# Side-chain swaps in a minibinder against a Lentisphaerota nucleotidyltransferase domain

The surface covered by this binder centres on a helix that displays a leucine, a phenylalanine and an alanine among acidic side chains. A neighbouring strand and nearby loops add further polar and charged groups. The surface belongs to a polymerase beta nucleotidyltransferase domain-containing protein from Lentisphaerota, and the binder is a helical miniprotein of 86 residues.

Target sequence: MCKLDELRAKREDIYRIARTHKVEKLYVFGSCARKEETPDSDVDFIAKFSRGTTLFDQAELLEQLSEFLHSKVDVVSLGALNGDTFSREVEKDMVAL

Starting binder sequence: HHERRISPEALARVARQVLAQLGASDEQIDAVVEGWYRAIAAEPGATENRRFIILLEFLIPFARQKGDDAMVRDLEAILREARALQ

All structures and outcomes described here come from computation, and none has been measured in the laboratory. Each trial makes its swaps in the baseline, the best binder up to that point, and is compared with it.

## Trial 1: Isoleucine 6 to phenylalanine

Changing isoleucine 6 to phenylalanine weakens the modelled interaction. The swap puts a larger, aromatic side chain in the binder's opening loop. Neither this variant nor the starting design can be placed reliably on the target, so contacts cannot explain the loss.

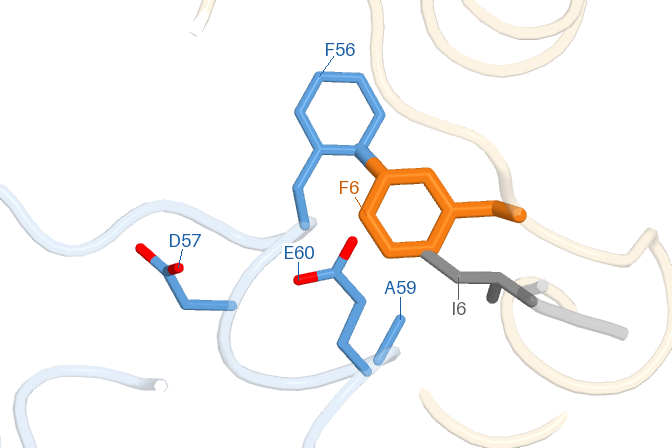
Isoleucine 6 to phenylalanine, with the old side chain in gray, the new one in orange, and target Phe56, Asp57, Ala59 and Glu60 in blue. Dashes in these pictures mark polar contacts in a single prediction; the description keeps to bonds found in a majority of the models.

## Trial 2: Leucine 11 to proline, isoleucine 78 to leucine

With leucine 11 changed to proline and isoleucine 78 to leucine, the design is less likely to bind, by the model. Its placement remains uncertain. Proline may disrupt the binder's first helix, but its effect cannot be separated from that of the swap in the fourth.

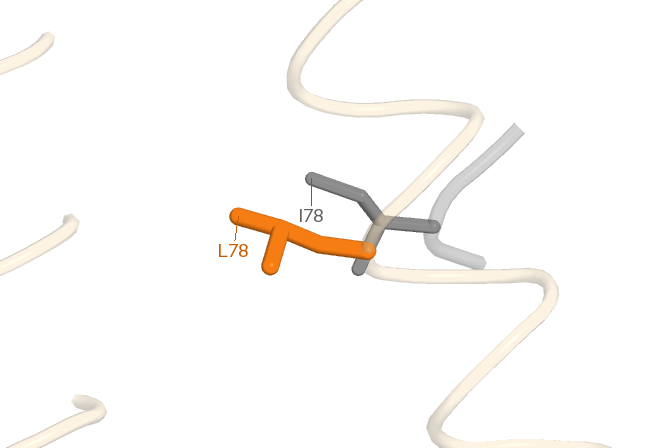
Isoleucine 78 to leucine, with the old binder laid onto the new pose and no target residue near enough to draw.

## Trial 3: Arginine 5 to histidine

Swapping arginine 5 to histidine is predicted to be tolerated, without a gain. There is no dependable binding geometry to interpret for this loop position, and the starting design remains the baseline.

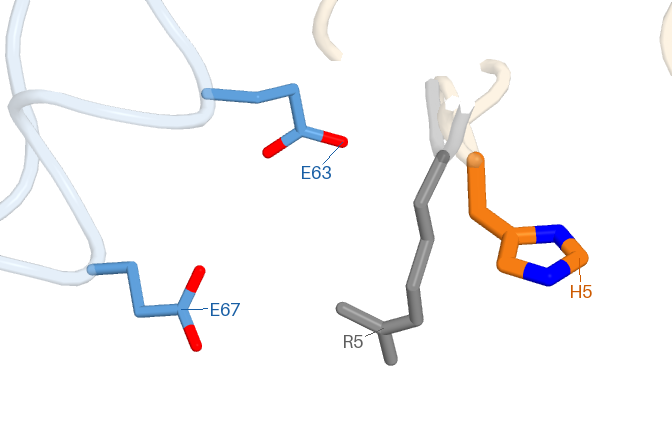
Arginine 5 to histidine, shown with target Glu63 and Glu67.

## Trial 4: Arginine 13 to glycine

The modelled interaction gets weaker on changing arginine 13 to glycine. Glycine removes the side chain and may loosen the binder's first helix, although the pose is too uncertain to identify any lost contact.

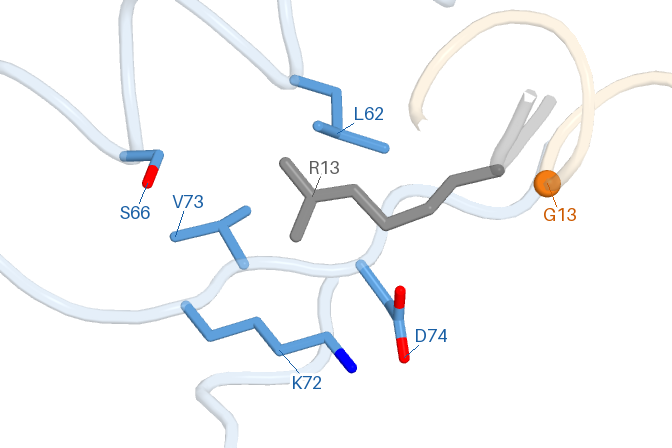
Arginine 13 to glycine, shown with target Leu62, Lys72, Val73 and Asp74.

## Trial 5: Valine 14 to asparagine

Changing valine 14 to asparagine is predicted to be damaging. Asparagine brings a polar amide to a hydrophobic position in the binder's first helix. That could harm folding or recognition, but neither version has a settled pose to help decide.

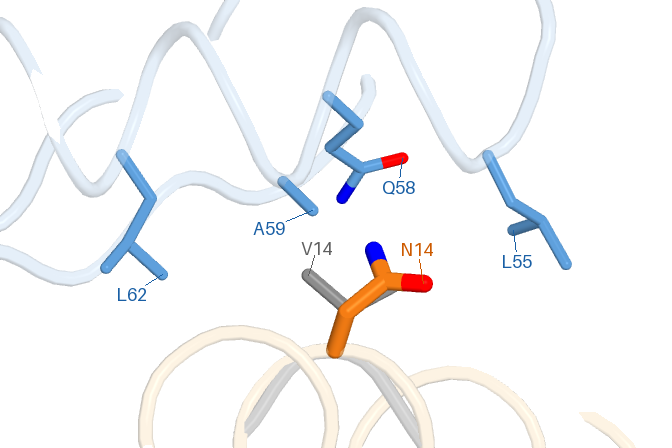
Valine 14 to asparagine, shown with target Leu55, Gln58, Ala59 and Leu62.

## Trial 6: Arginine 13 to aspartate

By the model, swapping arginine 13 to aspartate makes binding less likely. Reliable contacts are again unavailable. Aspartate, like glycine, is shorter than arginine and a poorer helix former, which may account for both results. The baseline is still the starting design.

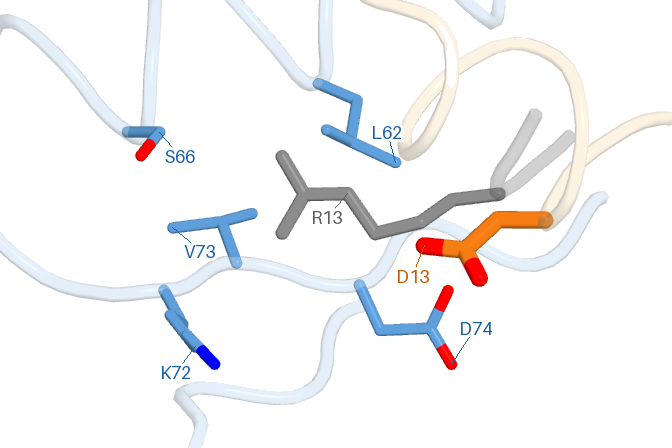
Arginine 13 to aspartate, shown with target Leu62, Ser66, Lys72 and Asp74.

## Trial 7: Isoleucine 78 to glutamine

Changing isoleucine 78 to glutamine makes the modelled interaction far stronger, and the variant becomes the baseline. The binder now takes a well-defined position. Its Gln78, in the fourth helix, lies against target Thr54 and forms a hydrogen bond to the backbone of target Leu55.

A flexible side chain plausibly fits this spot, where the target helix begins, better than isoleucine, which branches close to its own backbone. The trial does not distinguish the value of that shape from the value of the hydrogen bond.

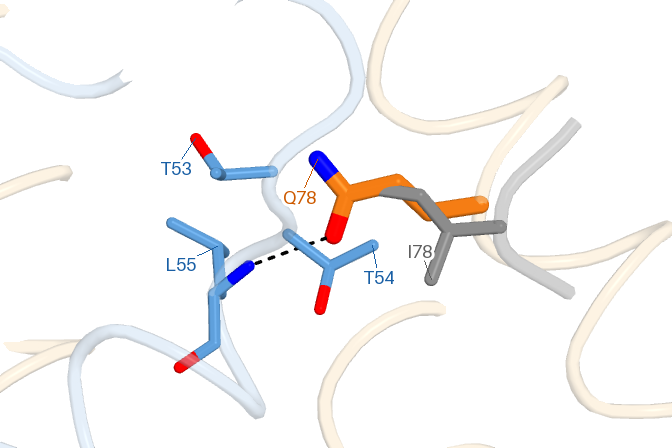
Isoleucine 78 to glutamine, shown with target Thr53, Thr54 and Leu55.

## Trial 8: Glutamine 17 to isoleucine, phenylalanine 52 to serine

Together, glutamine 17 to isoleucine and phenylalanine 52 to serine are predicted to be severely damaging. In the binder's first helix, position 17 shifts its contact from target Val76 to Asp74. In the third, Phe52 covers target Leu55 and Phe56, whereas serine reaches only Phe56. Lost hydrophobic cover and a nonpolar group beside a carboxylate are both possible causes. Neither swap is kept.

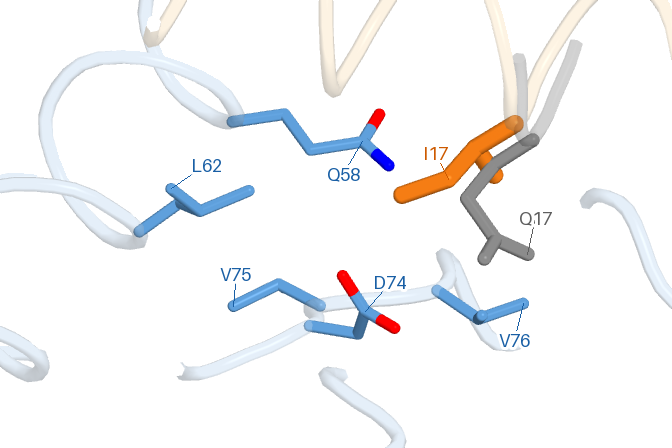
Glutamine 17 to isoleucine, shown with target Gln58, Leu62, Asp74 and Val76.

## Trial 9: Arginine 4 to threonine

Swapping arginine 4 to threonine leaves the modelled interaction about the same. This loop residue gives up a salt bridge with target Glu60 and rests against target Gln64 instead. The bridge seems either dispensable or offset by the new contact, and the baseline keeps arginine.

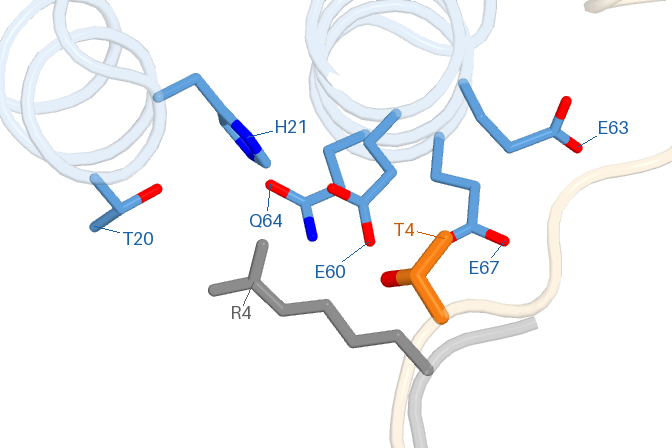
Arginine 4 to threonine, shown with target Glu60, Glu63, Gln64 and Glu67.

## Trial 10: Glutamine 21 to phenylalanine

With glutamine 21 changed to phenylalanine, the design is about as likely to bind, by the model. From the binder's first helix, the ring keeps glutamine's contact with target Ala80 and also reaches Asn82. Extra contact at this edge appears to be worth little, and the swap is set aside.

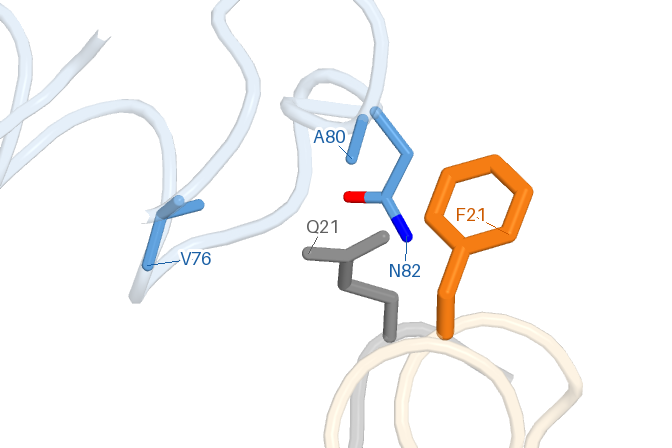
Glutamine 21 to phenylalanine, shown with target Val76, Ala80 and Asn82.

## Trial 11: Isoleucine 6 to valine, glutamine 78 to methionine

Pairing isoleucine 6 to valine with glutamine 78 to methionine is predicted to be tolerated, leaving the baseline as it is. Valine retains the contacts with target Phe56, Ala59 and Glu60, and binder Ala10 gains one with target Ala59. Methionine loses the backbone hydrogen bond but lies against both Thr54 and Leu55 of the target. This suggests that a long, flexible side chain can serve here without the bond, although the accompanying changes may compensate.

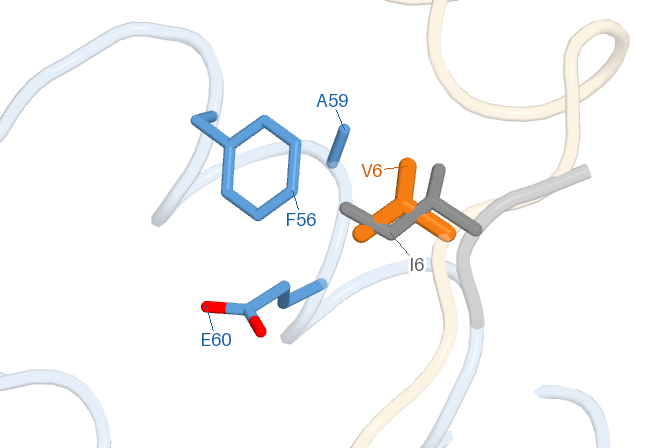
Isoleucine 6 to valine, shown with target Phe56, Ala59 and Glu60.

## Trial 12: Leucine 11 to phenylalanine

Changing leucine 11 to phenylalanine is predicted to be advantageous, and the swap is carried forward. Leucine, in the binder's first helix, meets only target Ala59, while phenylalanine also reaches target Phe56. Binder Ser7 gains a backbone hydrogen bond to target Glu63 as well. The larger ring probably covers the hydrophobic patch more completely and may help seat the adjoining loop.

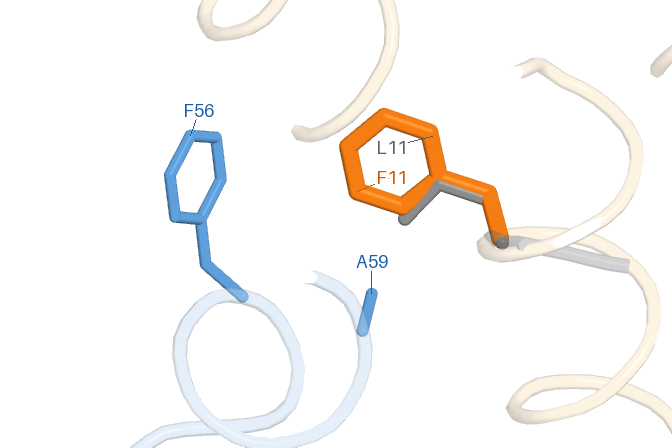
Leucine 11 to phenylalanine, shown with target Phe56 and Ala59.

## Trial 13: Arginine 13 to glutamate, glutamate 81 to glutamine

The modelled interaction is essentially unchanged by arginine 13 to glutamate combined with glutamate 81 to glutamine. Binder position 13 stays against target Leu62, but loses salt bridges to target Asp42 and Asp74 and puts a negative charge near the latter. Position 81, in the binder's fourth helix, only grazes target Thr54 in either form. The contacts do not explain why the charge reversal has no evident cost. Neither swap is retained.

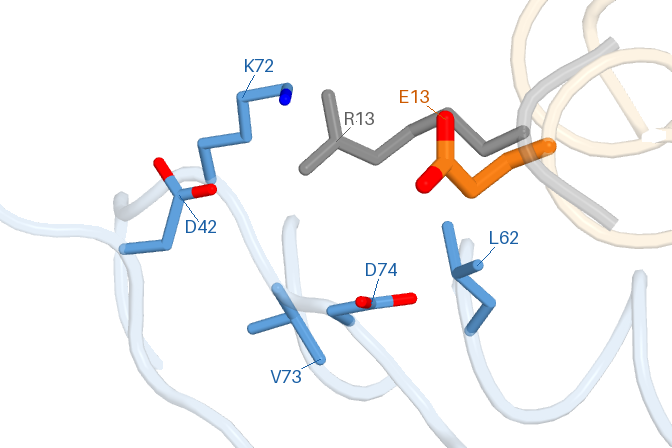
Arginine 13 to glutamate, shown with target Asp42, Leu62 and Asp74.

## Trial 14: Isoleucine 6 to valine

On its own, isoleucine 6 to valine is predicted to be neutral, so the baseline stands. Both side chains touch target Phe56, Ala59 and Glu60, suggesting that isoleucine's extra carbon adds little to the loop's fit.

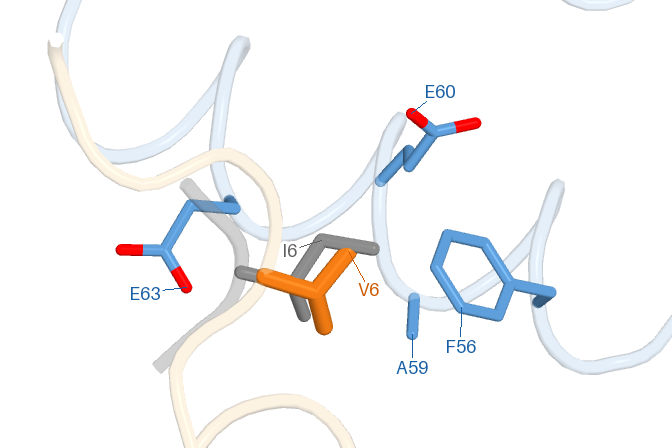
Isoleucine 6 to valine, shown with target Phe56, Ala59, Glu60 and Glu63.

## Trial 15: Isoleucine 6 to valine, glutamate 48 to serine

Combining isoleucine 6 to valine with glutamate 48 to serine makes binding more likely, by the model, and both swaps enter the baseline. Valine keeps the same partners, and position 48, in the binder's third helix, still meets target Phe56. The new contacts come from binder Arg4, which now leans on target Phe56 and forms a salt bridge with target Asp57.

Because valine alone makes no difference on the same baseline, the gain points to the serine swap, at least alongside valine. Removing a long, negative side chain may ease repulsion from this acidic surface and leave room for the arginine.

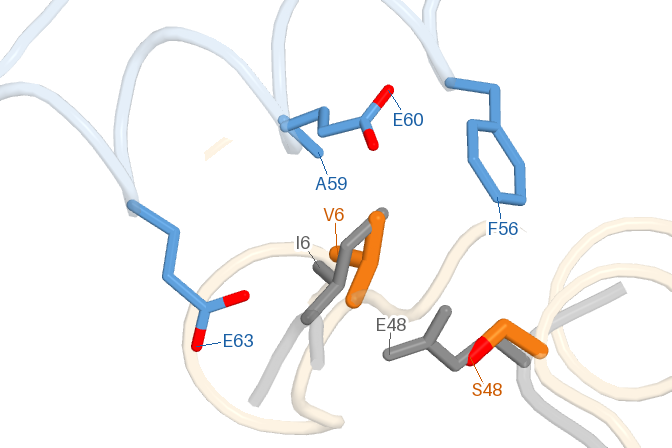
Isoleucine 6 to valine and glutamate 48 to serine, shown with target Phe56, Ala59, Glu60 and Glu63.

## Trial 16: Leucine 56 to valine

Swapping the binder's leucine 56 to valine is predicted to be tolerated, with no advantage. Leucine, in the third helix, only brushes target Leu55, and the shorter valine has no persistent contact. That marginal touch seems to contribute little, and the baseline keeps leucine.

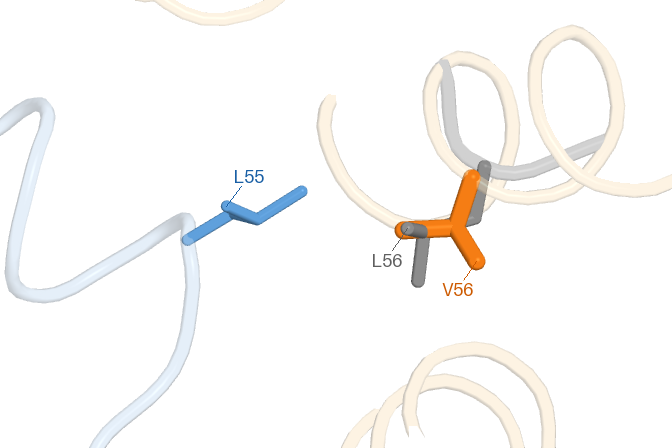
Binder leucine 56 to valine, shown with target Leu55.

## Trial 17: Alanine 15 to glycine, serine 48 to alanine

Changing alanine 15 to glycine and serine 48 to alanine leaves the modelled interaction much as it is. Position 15, in the binder's first helix, makes no lasting target contact either way, while alanine at 48 preserves the contact with target Phe56. A small, uncharged residue there seems to matter more than serine's hydroxyl. Neither swap is carried forward.

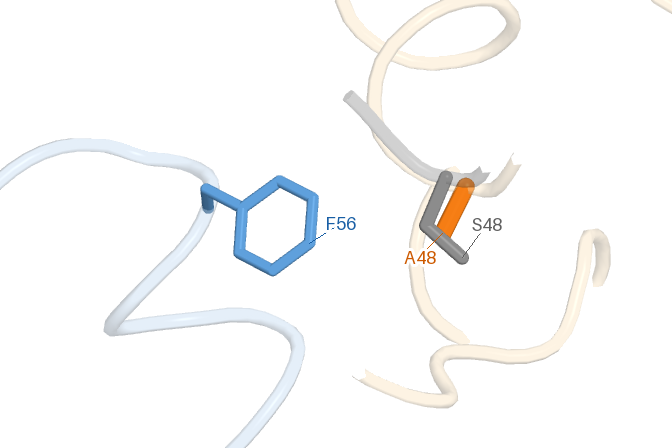
Serine 48 to alanine, shown with target Phe56.

## Trial 18: Leucine 56 to arginine

With its leucine 56 changed to arginine, the binder is far less likely to bind, by the model. Arginine presses against target Leu55, which leucine only skims. The added contact probably forces a bulky, charged group into hydrophobic surroundings, and it may also disturb the binder's own packing. The swap is dropped.

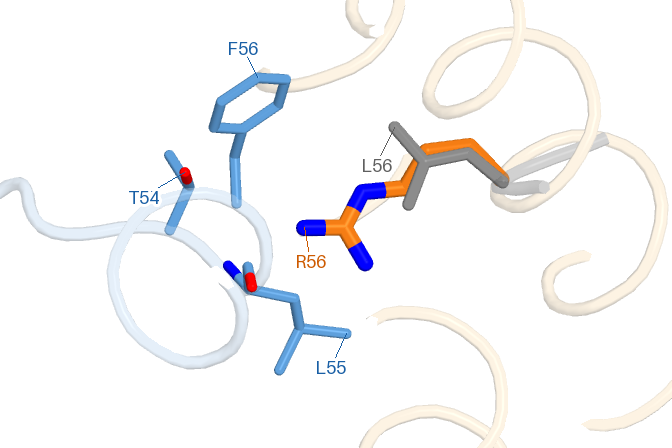
Binder leucine 56 to arginine, shown with target Thr54, Leu55 and Phe56.

## The highest-ranked design

The best design is that of trial 15, which carries isoleucine 6 to valine, leucine 11 to phenylalanine, glutamate 48 to serine and isoleucine 78 to glutamine. Its interface is confidently predicted, and its modelled interaction is far stronger than that of the start.

Final binder sequence: HHERRVSPEAFARVARQVLAQLGASDEQIDAVVEGWYRAIAAEPGATSNRRFIILLEFLIPFARQKGDDAMVRDLEAQLREARALQ

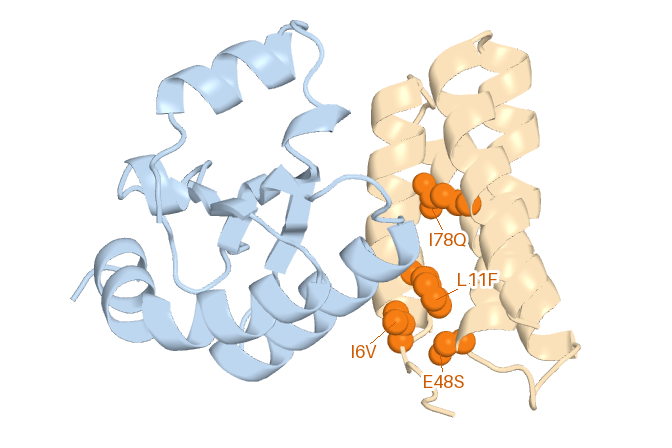
The whole final complex, with the target in pale blue, the binder in pale orange and the side chains that differ from the start as orange spheres.

## What this target wants from a binder

The predictions favor hydrophobic cover over target Leu55, Phe56 and Ala59, supplied by binder Val6, Ala10, Phe11, Val14, Val18, Phe52 and Leu75. Within the binder, phenylalanine is preferred to leucine at 11, and valine or isoleucine serves at 6. Position 78 favors a long, flexible side chain, glutamine or apparently methionine, over isoleucine. Position 48 favors a small, uncharged one such as serine or alanine.

Polar contacts surround this patch. Binder Arg4 pairs with target Asp57 and Glu60, binder Ser7 with target Glu63, binder Arg13 with target Asp42 and Asp74, and binder Gln17 with target Gln58. The salt bridges appear negotiable, since variants lacking either arginine can match their baselines.

The predictions argue strongly against arginine at binder position 56 and against isoleucine at 17 combined with serine at 52. With less structural support, they also disfavor phenylalanine at 6, glycine or aspartate at 13, asparagine at 14, and proline at 11 paired with leucine at 78. Overall, they favor a close, largely nonpolar fit around target Leu55 and Phe56, with charged groups kept to the rim.